Client: The target is a DNA-binding protein of the MmcQ/YjbR family from Actinomycetes, possibly one domain of a longer chain.
Target sequence: MTPEEVRDHALGKPGAHPDEPWEGDHVAKVVEKIFVFGLGGDSVGVKCGANRAEADEWLHQYPDDATVMAYTGRNGWNTLRIGGAIPDGEILEAIDTSYDLIVSKLPKSKRPS
The binder is a nanobody of 126 residues, numbered straight along its chain.
Starting design: EVQLQASGGGLVQAGGSLRLSCAASGRITEHNTFAWFRQAPGKEREFVTAINLFGGRTSYTDSVKGRFTISRDNAKNTVYLEMNSLKPEDTAVYYCATVQRFIYDPSAIEGKIDYWGQGTQVTVSS

Here is the predicted structure of the unmutated complex.
């Protein structure tokens, strides 16, 4: 998959929209919360678990293509390389998981329908 | 603990320029994020710009993009705000602020600020 196709998948999630909170940092948001970092780039930052232990399974499975995301890593965020050893379908599933984890913490009244 | 001293404000005609300085003392690391806020008379304080010290990433509110530039001098623990093409709407007290960590999304940064400086008045005449 191309970075553009991965970006389009993320932005297709209900209520998803792009933002650039820092110059050059393209993200996907739902409401005011980021669920994908590095939108349109060769790697994506996504929440792969509710905590570091859950997210570490990715590092064990894909040690050359999954890394702990800087500064947010203790909260279960990883950087996943596109076009490496991680199958494209698993990249898309990781984006869906990140979206679901972020939405699950929103007040019910603010969740996309 | 950290102390922030903002300076460089003044009176300037519309279209003019000013440079604000924010000198920090105390424990500052590369993980600090600095921000400028402003408060016009009768209005709520609003975000203007921020810089992460690590990597030098910047963010600007839309009304100042292309006119204002935030920068840093890590050797002096000082952050600057260059304000060009000033408009009467830019008239406000400008506040320097810092949070002692990296910020991924500055849009909600005000609630995360650890230290605020004293304001410096900027007045832009018509």
């Amino acid at each position: 998959m191309t970075p553009e196709e991965v970006r389009d998948h993320a932005l297709g999630k209900p209520g998803a929209h792009p933002d650039e909170p820092w110059e050059g940092d393209h993200v996907a948001k739902v409401v005011e919360k980021i669920f994908v970092f590095g939108l349109g780039g060769d790697s994506v930052g996504v929440k792969c678990g509710a905590n570091r232990a859950e997210a570490d399974e990715w590092l064990h499975q894909y040690p050359d293509d999954a890394t702990v995301m800087a500064y947010t890593g203790r909260n279960g965020w990883n950087t996943l390389r596109i076009g490496g050893a991680i199958p494209d379908g698993e990249i898309l599933e990781a984006i869906d998981t990140s979206y679901d984890l972020i939405v699950s913490k929103l007040p019910k009244s603010k969740r996309p329908s | 603990e950290v102390q922030l001293q903002a300076s460089g404000g003044g009176l300037v005609q519309a279209g003019g320029s000013l440079r604000l300085s924010c000198a920090a003392s105390g424990r500052i690391t590369e993980h600090n994020t600095f921000a400028w806020f402003r408060q016009a008379p009768g209005k709520e304080r609003e975000f203007v710009t921020a810089i992460n010290l690590f990597g030098g990433r910047t963010s600007y509110t839309d009304s100042v993009k292309g006119r204002f530039t935030i920068s840093r001098d890590n050797a002096k623990n000082t952050v600057y705000l260059e304000m060009n093409s000033l408009k009467p709407e830019d008239t406000a007290v400008y506040y320097c602020a810092t949070v002692q960590r990296f910020i991924y999304d500055p849009s909600a940064i005000e609630g995360k600020i650890d230290y605020w400086g004293q304001g410096t008045q900027v007045t832009v005449s018509s």
Which part of the target does it face?

Consultant: A patch built around the target's Trp22, in a loop beside Pro21, Glu23 and Asp25. Tyr71 lies on another loop, while Lys29, Ile34 and Phe37 sit on strands. The binder's three CDR loops surround Trp22. In CDR2, Arg57 forms a salt bridge with the target's Asp25; in CDR3, Asp105 forms one with Lys29. All of this, poses and binding effects alike, comes from a structure prediction model and not from a laboratory test.

Client: Take Thr58 to Val in CDR2 with Pro106 to Thr in CDR3. If both swaps were made, would predicted binding suffer?

Consultant: Yes, by a large margin in the prediction. Thr58 pairs with the target's Glu23 through its backbone and also hydrogen-bonds to it, while Pro106 packs on Pro21 and Trp22. The mutant gives no pose reliable enough to show what replaces these contacts. Proline is unusually rigid, so losing it may disturb the loop, but the pair doesn't show which swap does the harm. The start remains the running best.

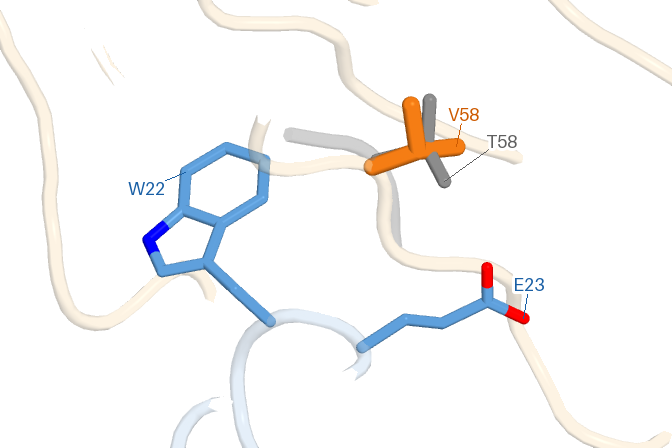
Thr58 to Val near the target's Trp22 and Glu23, with the old side chain in gray, the new one in orange and the target's residues in blue. Only one of the repeated predictions is pictured each time, with dashes for its possible hydrogen bonds; the text counts only contacts that most of the models share.

Client: Next, Thr33 to Tyr in CDR1 and Tyr104 to Phe in CDR3. Do they improve, impair or maintain binding?

Consultant: They likely impair it, by the model's estimate. Thr33 packs on the target's Trp22. Tyr104 hydrogen-bonds to Trp22 through its backbone and lays its side chain against Phe37, Tyr71 and Thr72. The mutant's placement is too uncertain to read new contacts. Phe keeps the ring at 104 and loses only a hydroxyl, whereas Tyr is much bulkier than Thr at 33, so crowding there is a possible cause. The running best doesn't change.

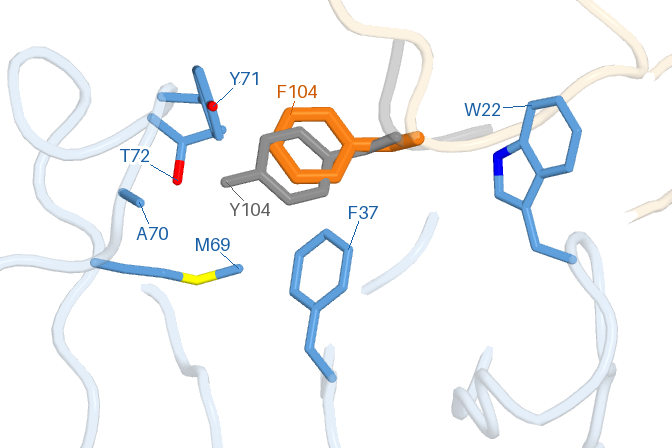
Tyr104 to Phe, with the target's Trp22, Phe37, Tyr71 and Thr72 among the residues drawn.

Client: Staying in CDR3, consider Phe102 to Trp with Tyr104 to Asp. Is that mutant a weaker or stronger partner for the target?

Consultant: Stronger, the model predicts, and both swaps carry forward. Trp102 stays packed on the target's Tyr71, as Phe102 was. Asp104 keeps the backbone hydrogen bond to Trp22 and the contact with Phe37, gives up Tyr71 and Thr72, and gains a salt bridge with the target's Arg74. That new pairing of opposite charges may help, though the two swaps are not separated.

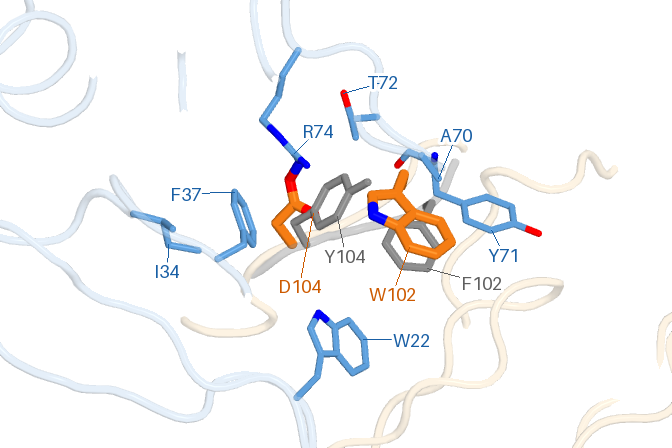
Phe102 to Trp and Tyr104 to Asp, with the target's Trp22, Phe37, Tyr71 and Arg74 among the residues drawn.

Client: On that new running best, try Ile103 to Val and Pro106 to Phe. Is predicted binding enhanced?

Consultant: No, it is severely diminished in the prediction. Ile103 hydrogen-bonds to the target's Trp22 through its backbone and packs its side chain on the same residue; Pro106 covers Pro21 and Trp22. No dependable pose emerges for the mutant. Val is slightly smaller than Ile and Phe much larger than Pro, so a poorer fit around Trp22 is plausible, with the blame unassigned. Neither swap is kept.

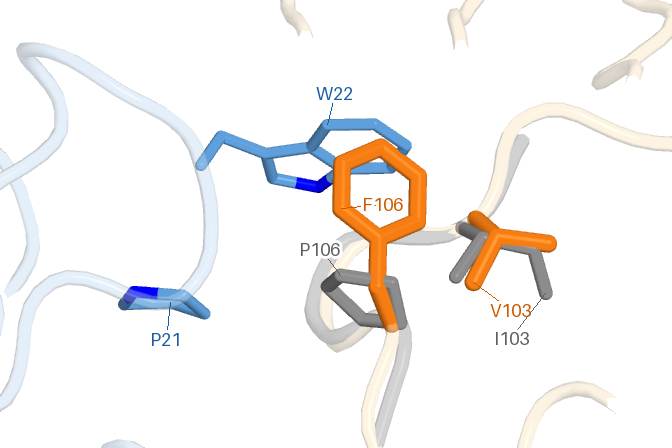
Ile103 to Val and Pro106 to Phe beside the target's Pro21 and Trp22.

Client: Now CDR2: Asn52 to Asp and Phe54 to Ile. If these were made, would binding suffer?

Consultant: No, binding is predicted to improve, and both swaps join the running best. Asn52 packs on the target's Trp22, while Asp52 only grazes it. Phe54 merely brushes Tyr71 in the running best, and Ile54 packs on it properly. The firmer greasy contact at 54 may account for the gain; the contacts give no clear reason for Asp52 to help.

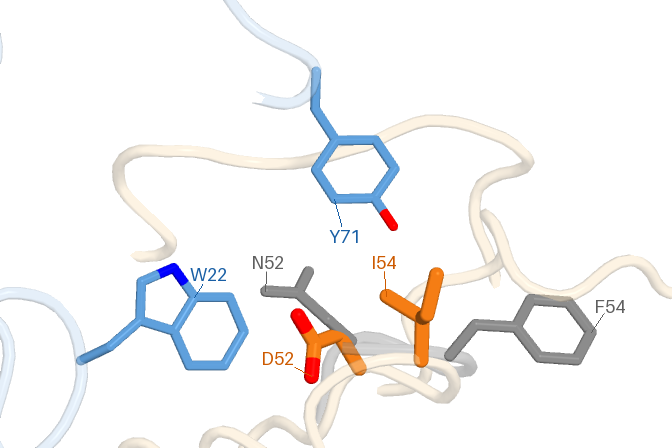
Asn52 to Asp and Phe54 to Ile, with the target's Trp22 and Tyr71.

Client: Back in CDR3, what is the estimate for Ile103 to Leu with Pro106 to Gly: improves, impairs or maintains?

Consultant: Likely impairs, and the predicted loss is large. The contacts at stake are Ile103's backbone hydrogen bond and packing on the target's Trp22, plus Pro106's packing on Pro21 and Trp22. The model can't place the mutant with confidence. Gly has no side chain to pack and makes a loop more flexible, which may contribute, but Leu103 could matter too. The running best stands.

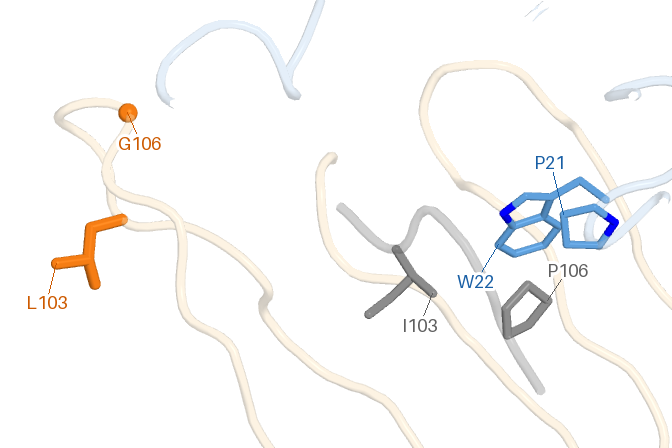
Ile103 to Leu and Pro106 to Gly beside the target's Pro21 and Trp22.

Client: Consider Glu30 to Ser in CDR1 and Pro106 to Leu in CDR3. Is this mutant a weaker or stronger partner?

Consultant: Much weaker, according to the model. Glu30 has no lasting contact with the target, whereas Pro106 packs on its Pro21 and Trp22. The mutant's pose is again unreliable. Suspicion falls on 106, since Leu is greasy but lacks proline's rigidity; still, the pairing leaves that unproven. Both swaps are dropped.

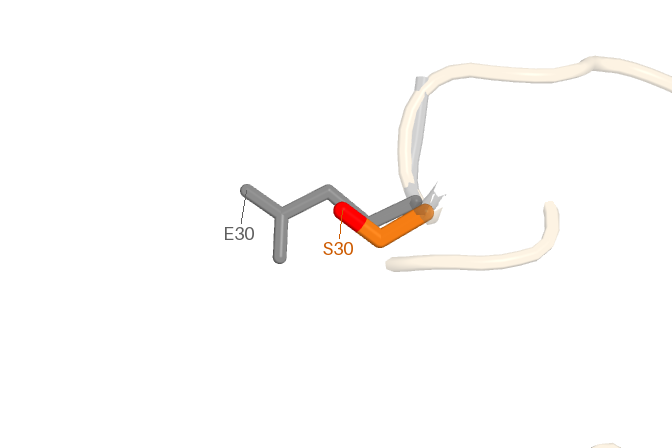
Glu30 to Ser, with no target residue close enough to be drawn.

Client: In CDR2, take Ala50 to Met with Thr58 to Tyr. Is binding enhanced?

Consultant: No, the prediction has it greatly diminished. This time the pose is readable. Met50 still packs on the target's Trp22, as Ala50 did. Tyr58 keeps the backbone pairing with Glu23 and packs on it, but loses the side chain's hydrogen bond. Elsewhere, the binder's Thr33 loses its packing on Trp22. Two larger side chains may be crowding this area, although the listed changes look modest beside so large a drop. The running best is unchanged.

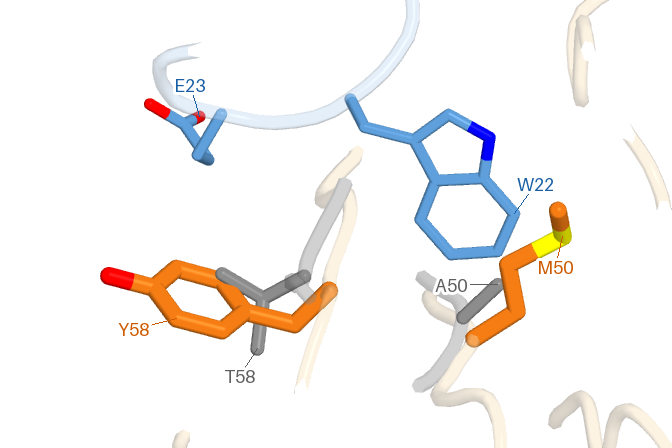
Ala50 to Met and Thr58 to Tyr, with the target's Trp22 and Glu23.

Client: Then Trp102 to Ile and Pro106 to Gly, both in CDR3. Would binding to the target suffer?

Consultant: Yes, heavily, in the model's view. Trp102 packs on the target's Tyr71, but Ile102 finds no steady partner. Pro106 leaves Pro21 and Trp22, and Gly106 only skims the target's Trp77 and Ile102. The whole binder is posed differently. Losing an aromatic side chain and a rigid proline together may loosen its hold on the original site, with neither singled out. The running best keeps Trp102 and Pro106.

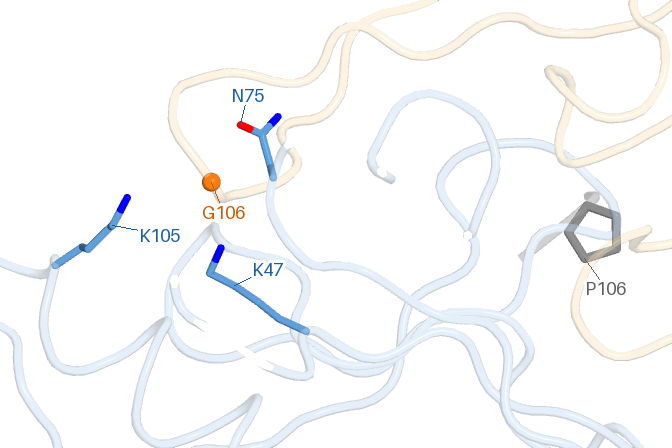
Pro106 to Gly in the shifted pose, near the target's Lys47, Asn75 and Lys105.

Client: What about two glycines, Asp52 to Gly in CDR2 and Asp104 to Gly in CDR3? Improve, impair or maintain?

Consultant: Likely impair, with a large predicted loss. Position 52 hardly changes, grazing the target's Trp22 before and after. In the running best, Asp104 has its backbone hydrogen bond to Trp22 and packs on Phe37, though the Arg74 salt bridge no longer appears. Gly104 loses both contacts and only skims Pro21, Trp22 and Ile34. The missing side chain at 104 is a reasonable suspect, not a proven one. Both aspartates stay.

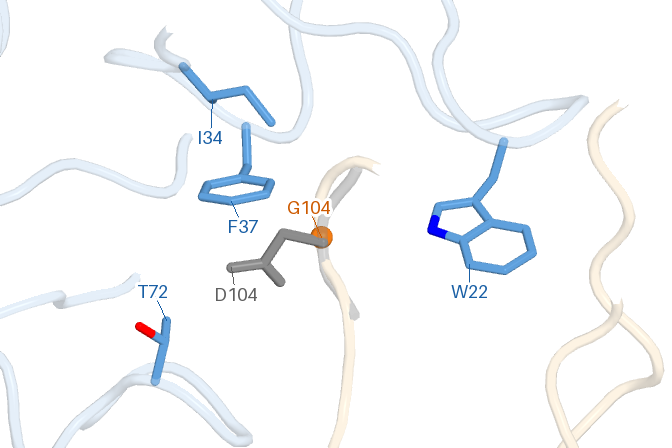
Asp104 to Gly, with the target's Trp22, Ile34, Phe37 and Thr72.

Client: Try Arg57 to Val in CDR2 with Asp104 to Ser in CDR3. Weaker or stronger?

Consultant: Far weaker, as predicted. Arg57 packs on the target's Trp22 and forms the salt bridge with Asp25; Asp104 holds Trp22 through its backbone and packs on Phe37. No trustworthy pose shows what the mutant does instead. Val carries no charge, so it can't replace the salt bridge, a likely cost, though Ser104 may add its own. Nothing is carried forward.

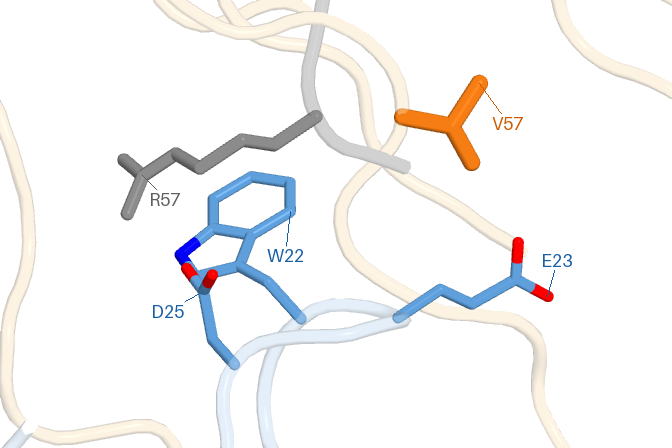
Arg57 to Val, with the target's Trp22, Glu23 and Asp25.

Client: Keep Asp104 to Ser, but pair it with Ser59 to Pro in CDR2. Is binding enhanced by that mutant?

Consultant: No, it is strongly diminished in the prediction. The side chain of Ser59 hydrogen-bonds to the backbone of the target's Pro21 and packs on Trp22. Proline's side chain can't form that hydrogen bond, which may hurt. Ser104 is a second possible cause, and the mutant's pose is too doubtful to decide between them. The running best holds.

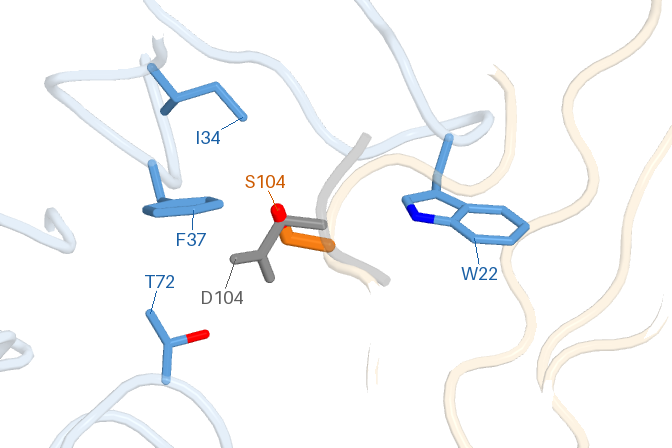
Asp104 to Ser, with the target's Trp22, Ile34, Phe37 and Thr72.

Client: If Asp52 to His in CDR2 and Ile103 to Leu in CDR3 were made, would binding suffer?

Consultant: Yes, by a wide margin in the model. Asp52 only grazes the target's Trp22, while Ile103 both packs on it and hydrogen-bonds to it through its backbone. The model finds no firm placement for the mutant. Leu has Ile's size but a different shape, which may matter against Trp22; His52, bulkier than Asp, can't be excluded. Both swaps are set aside.

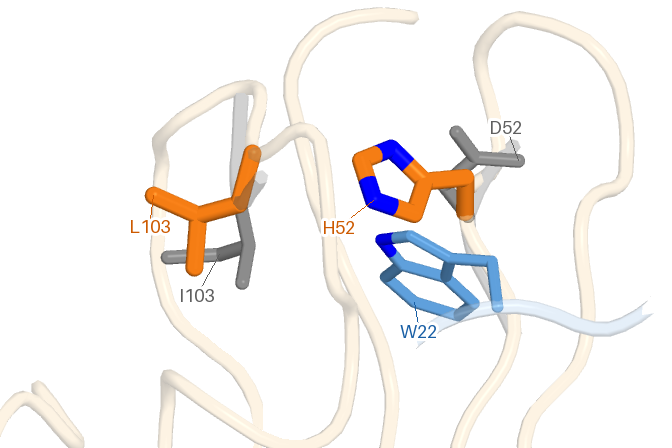
Asp52 to His and Ile103 to Leu beside the target's Trp22.

Client: Estimate Asp52 to Tyr in CDR2 with Asp104 to Val in CDR3.

Consultant: Likely impairs, and severely, by prediction. Tyr52 puts a large ring where Asp52 barely meets the target's Trp22. Val104 replaces the charged side chain that packs on Phe37. Without a credible pose, the new contacts are unknown. Both swaps remove a negative charge and change the side chain's shape, so either could be responsible. The running best remains as it was.

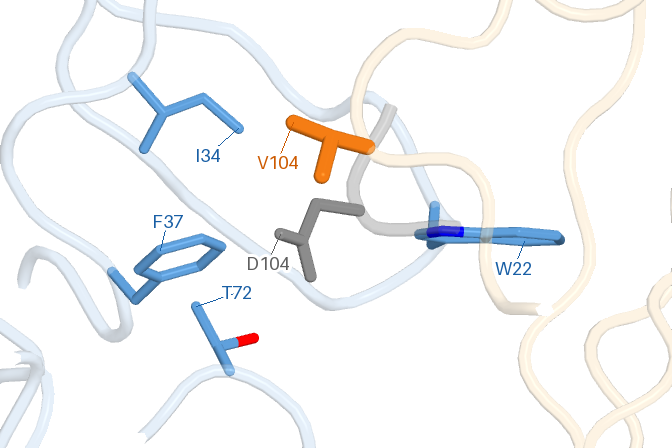
Asp104 to Val, with the target's Trp22, Ile34, Phe37 and Thr72.

Client: Two neighbors in CDR2 now: Thr58 to Ile and Ser59 to Arg. Weaker or stronger partner?

Consultant: Apparently neither; predicted binding is about the same. Ile58 keeps the backbone pairing with the target's Glu23 but loses the side chain's hydrogen bond. Arg59 hydrogen-bonds through its side chain to the backbones of Glu20 and Pro21, and packs on Pro21 and Trp22. Its longer reach may offset the loss at 58. With no gain, the running best retains Thr58 and Ser59.

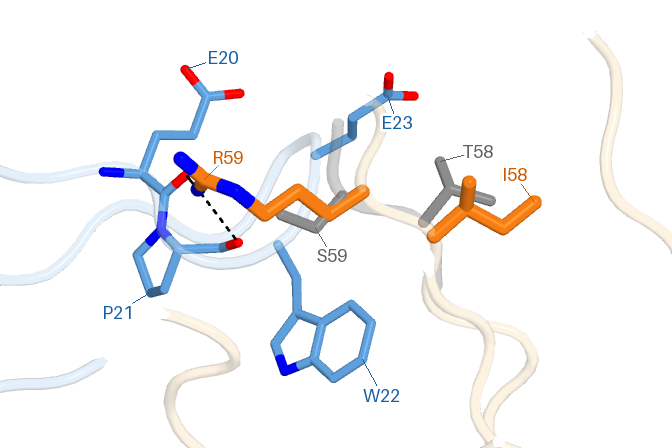
Thr58 to Ile and Ser59 to Arg, with the target's Glu20, Pro21, Trp22 and Glu23.

Client: And Ala50 to Pro in CDR2 with Asp104 to Gly in CDR3: is binding enhanced?

Consultant: No, the model shows it much diminished. Pro50 still packs on the target's Trp22. Gly104 keeps the backbone hydrogen bond to Trp22 but loses the packing on Phe37. That missing side chain contact may be part of the cause, yet it seems small for such a fall, and the contacts don't explain the rest. Neither swap is adopted.

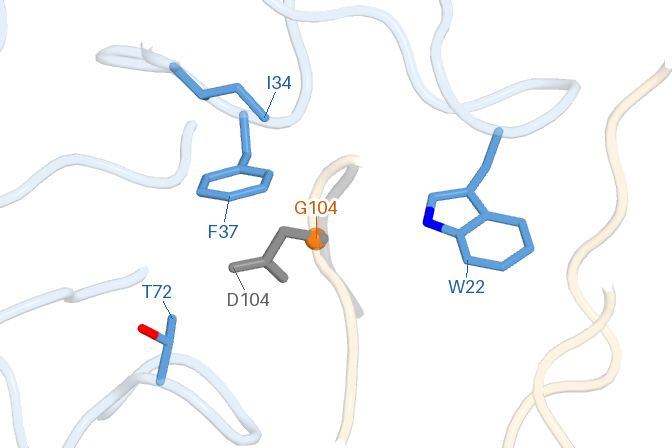
Asp104 to Gly, with the target's Trp22, Ile34, Phe37 and Thr72.

Client: Which design is best overall, then?

Consultant: The one with four swaps from the start: Asn52 to Asp, Phe54 to Ile, Phe102 to Trp and Tyr104 to Asp. It is predicted to bind far better than the starting design, in a confidently modelled pose.
Final design: EVQLQASGGGLVQAGGSLRLSCAASGRITEHNTFAWFRQAPGKEREFVTAIDLIGGRTSYTDSVKGRFTISRDNAKNTVYLEMNSLKPEDTAVYYCATVQRWIDDPSAIEGKIDYWGQGTQVTVSS

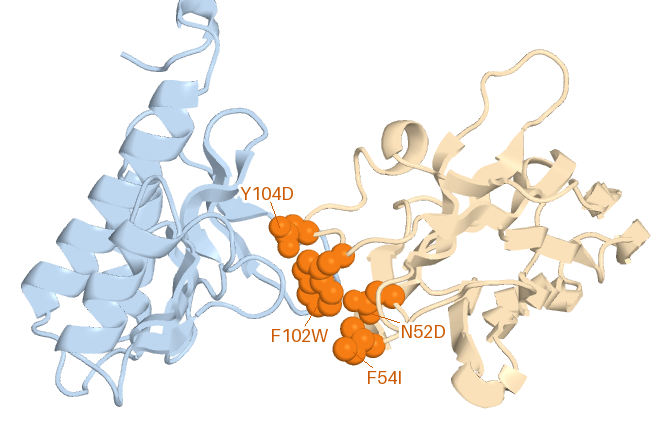
The whole final complex, with the target in pale blue, the binder in pale orange and the side chains that differ from the start as orange spheres.

Client: What does this target want from a binder?

Consultant: Above all, the predictions favor a close fit around the target's Trp22. Ile103 and Pro106 in CDR3 sit against it, and every mutant that changes either one falls far behind. Those swaps always come in pairs, so the case is strong but not isolated. Small residues suit the spots nearby: Thr33 and Ala50 are best left alone, though their replacements were also tested only in company.

For the target's Tyr71, the predictions favor Trp at 102 and a greasy Ile at 54. At 104, Asp looks best: Gly, Ser and Val all appear in mutants that fall sharply. Asp also looks best at 52, but its light contact leaves the reason unclear.

Charge matters at the edges. Keep Arg57 facing the target's Asp25, since the one mutant without it does badly. Asp105 pairs with Lys29 but also sits near the like-charged Asp19, and no swap tests it. Positions 58 and 59 seem more forgiving: Ile with Arg holds steady, so the hydrogen bond from Thr58's side chain may be dispensable when Arg59 is present. Pro at 59 is a poorer bet, as it can't supply the side chain's hydrogen bond to Pro21.

What to avoid, then, is reshaping the CDR3 tip at 103 and 106, adding bulk beside Trp22, or removing the charge at 57.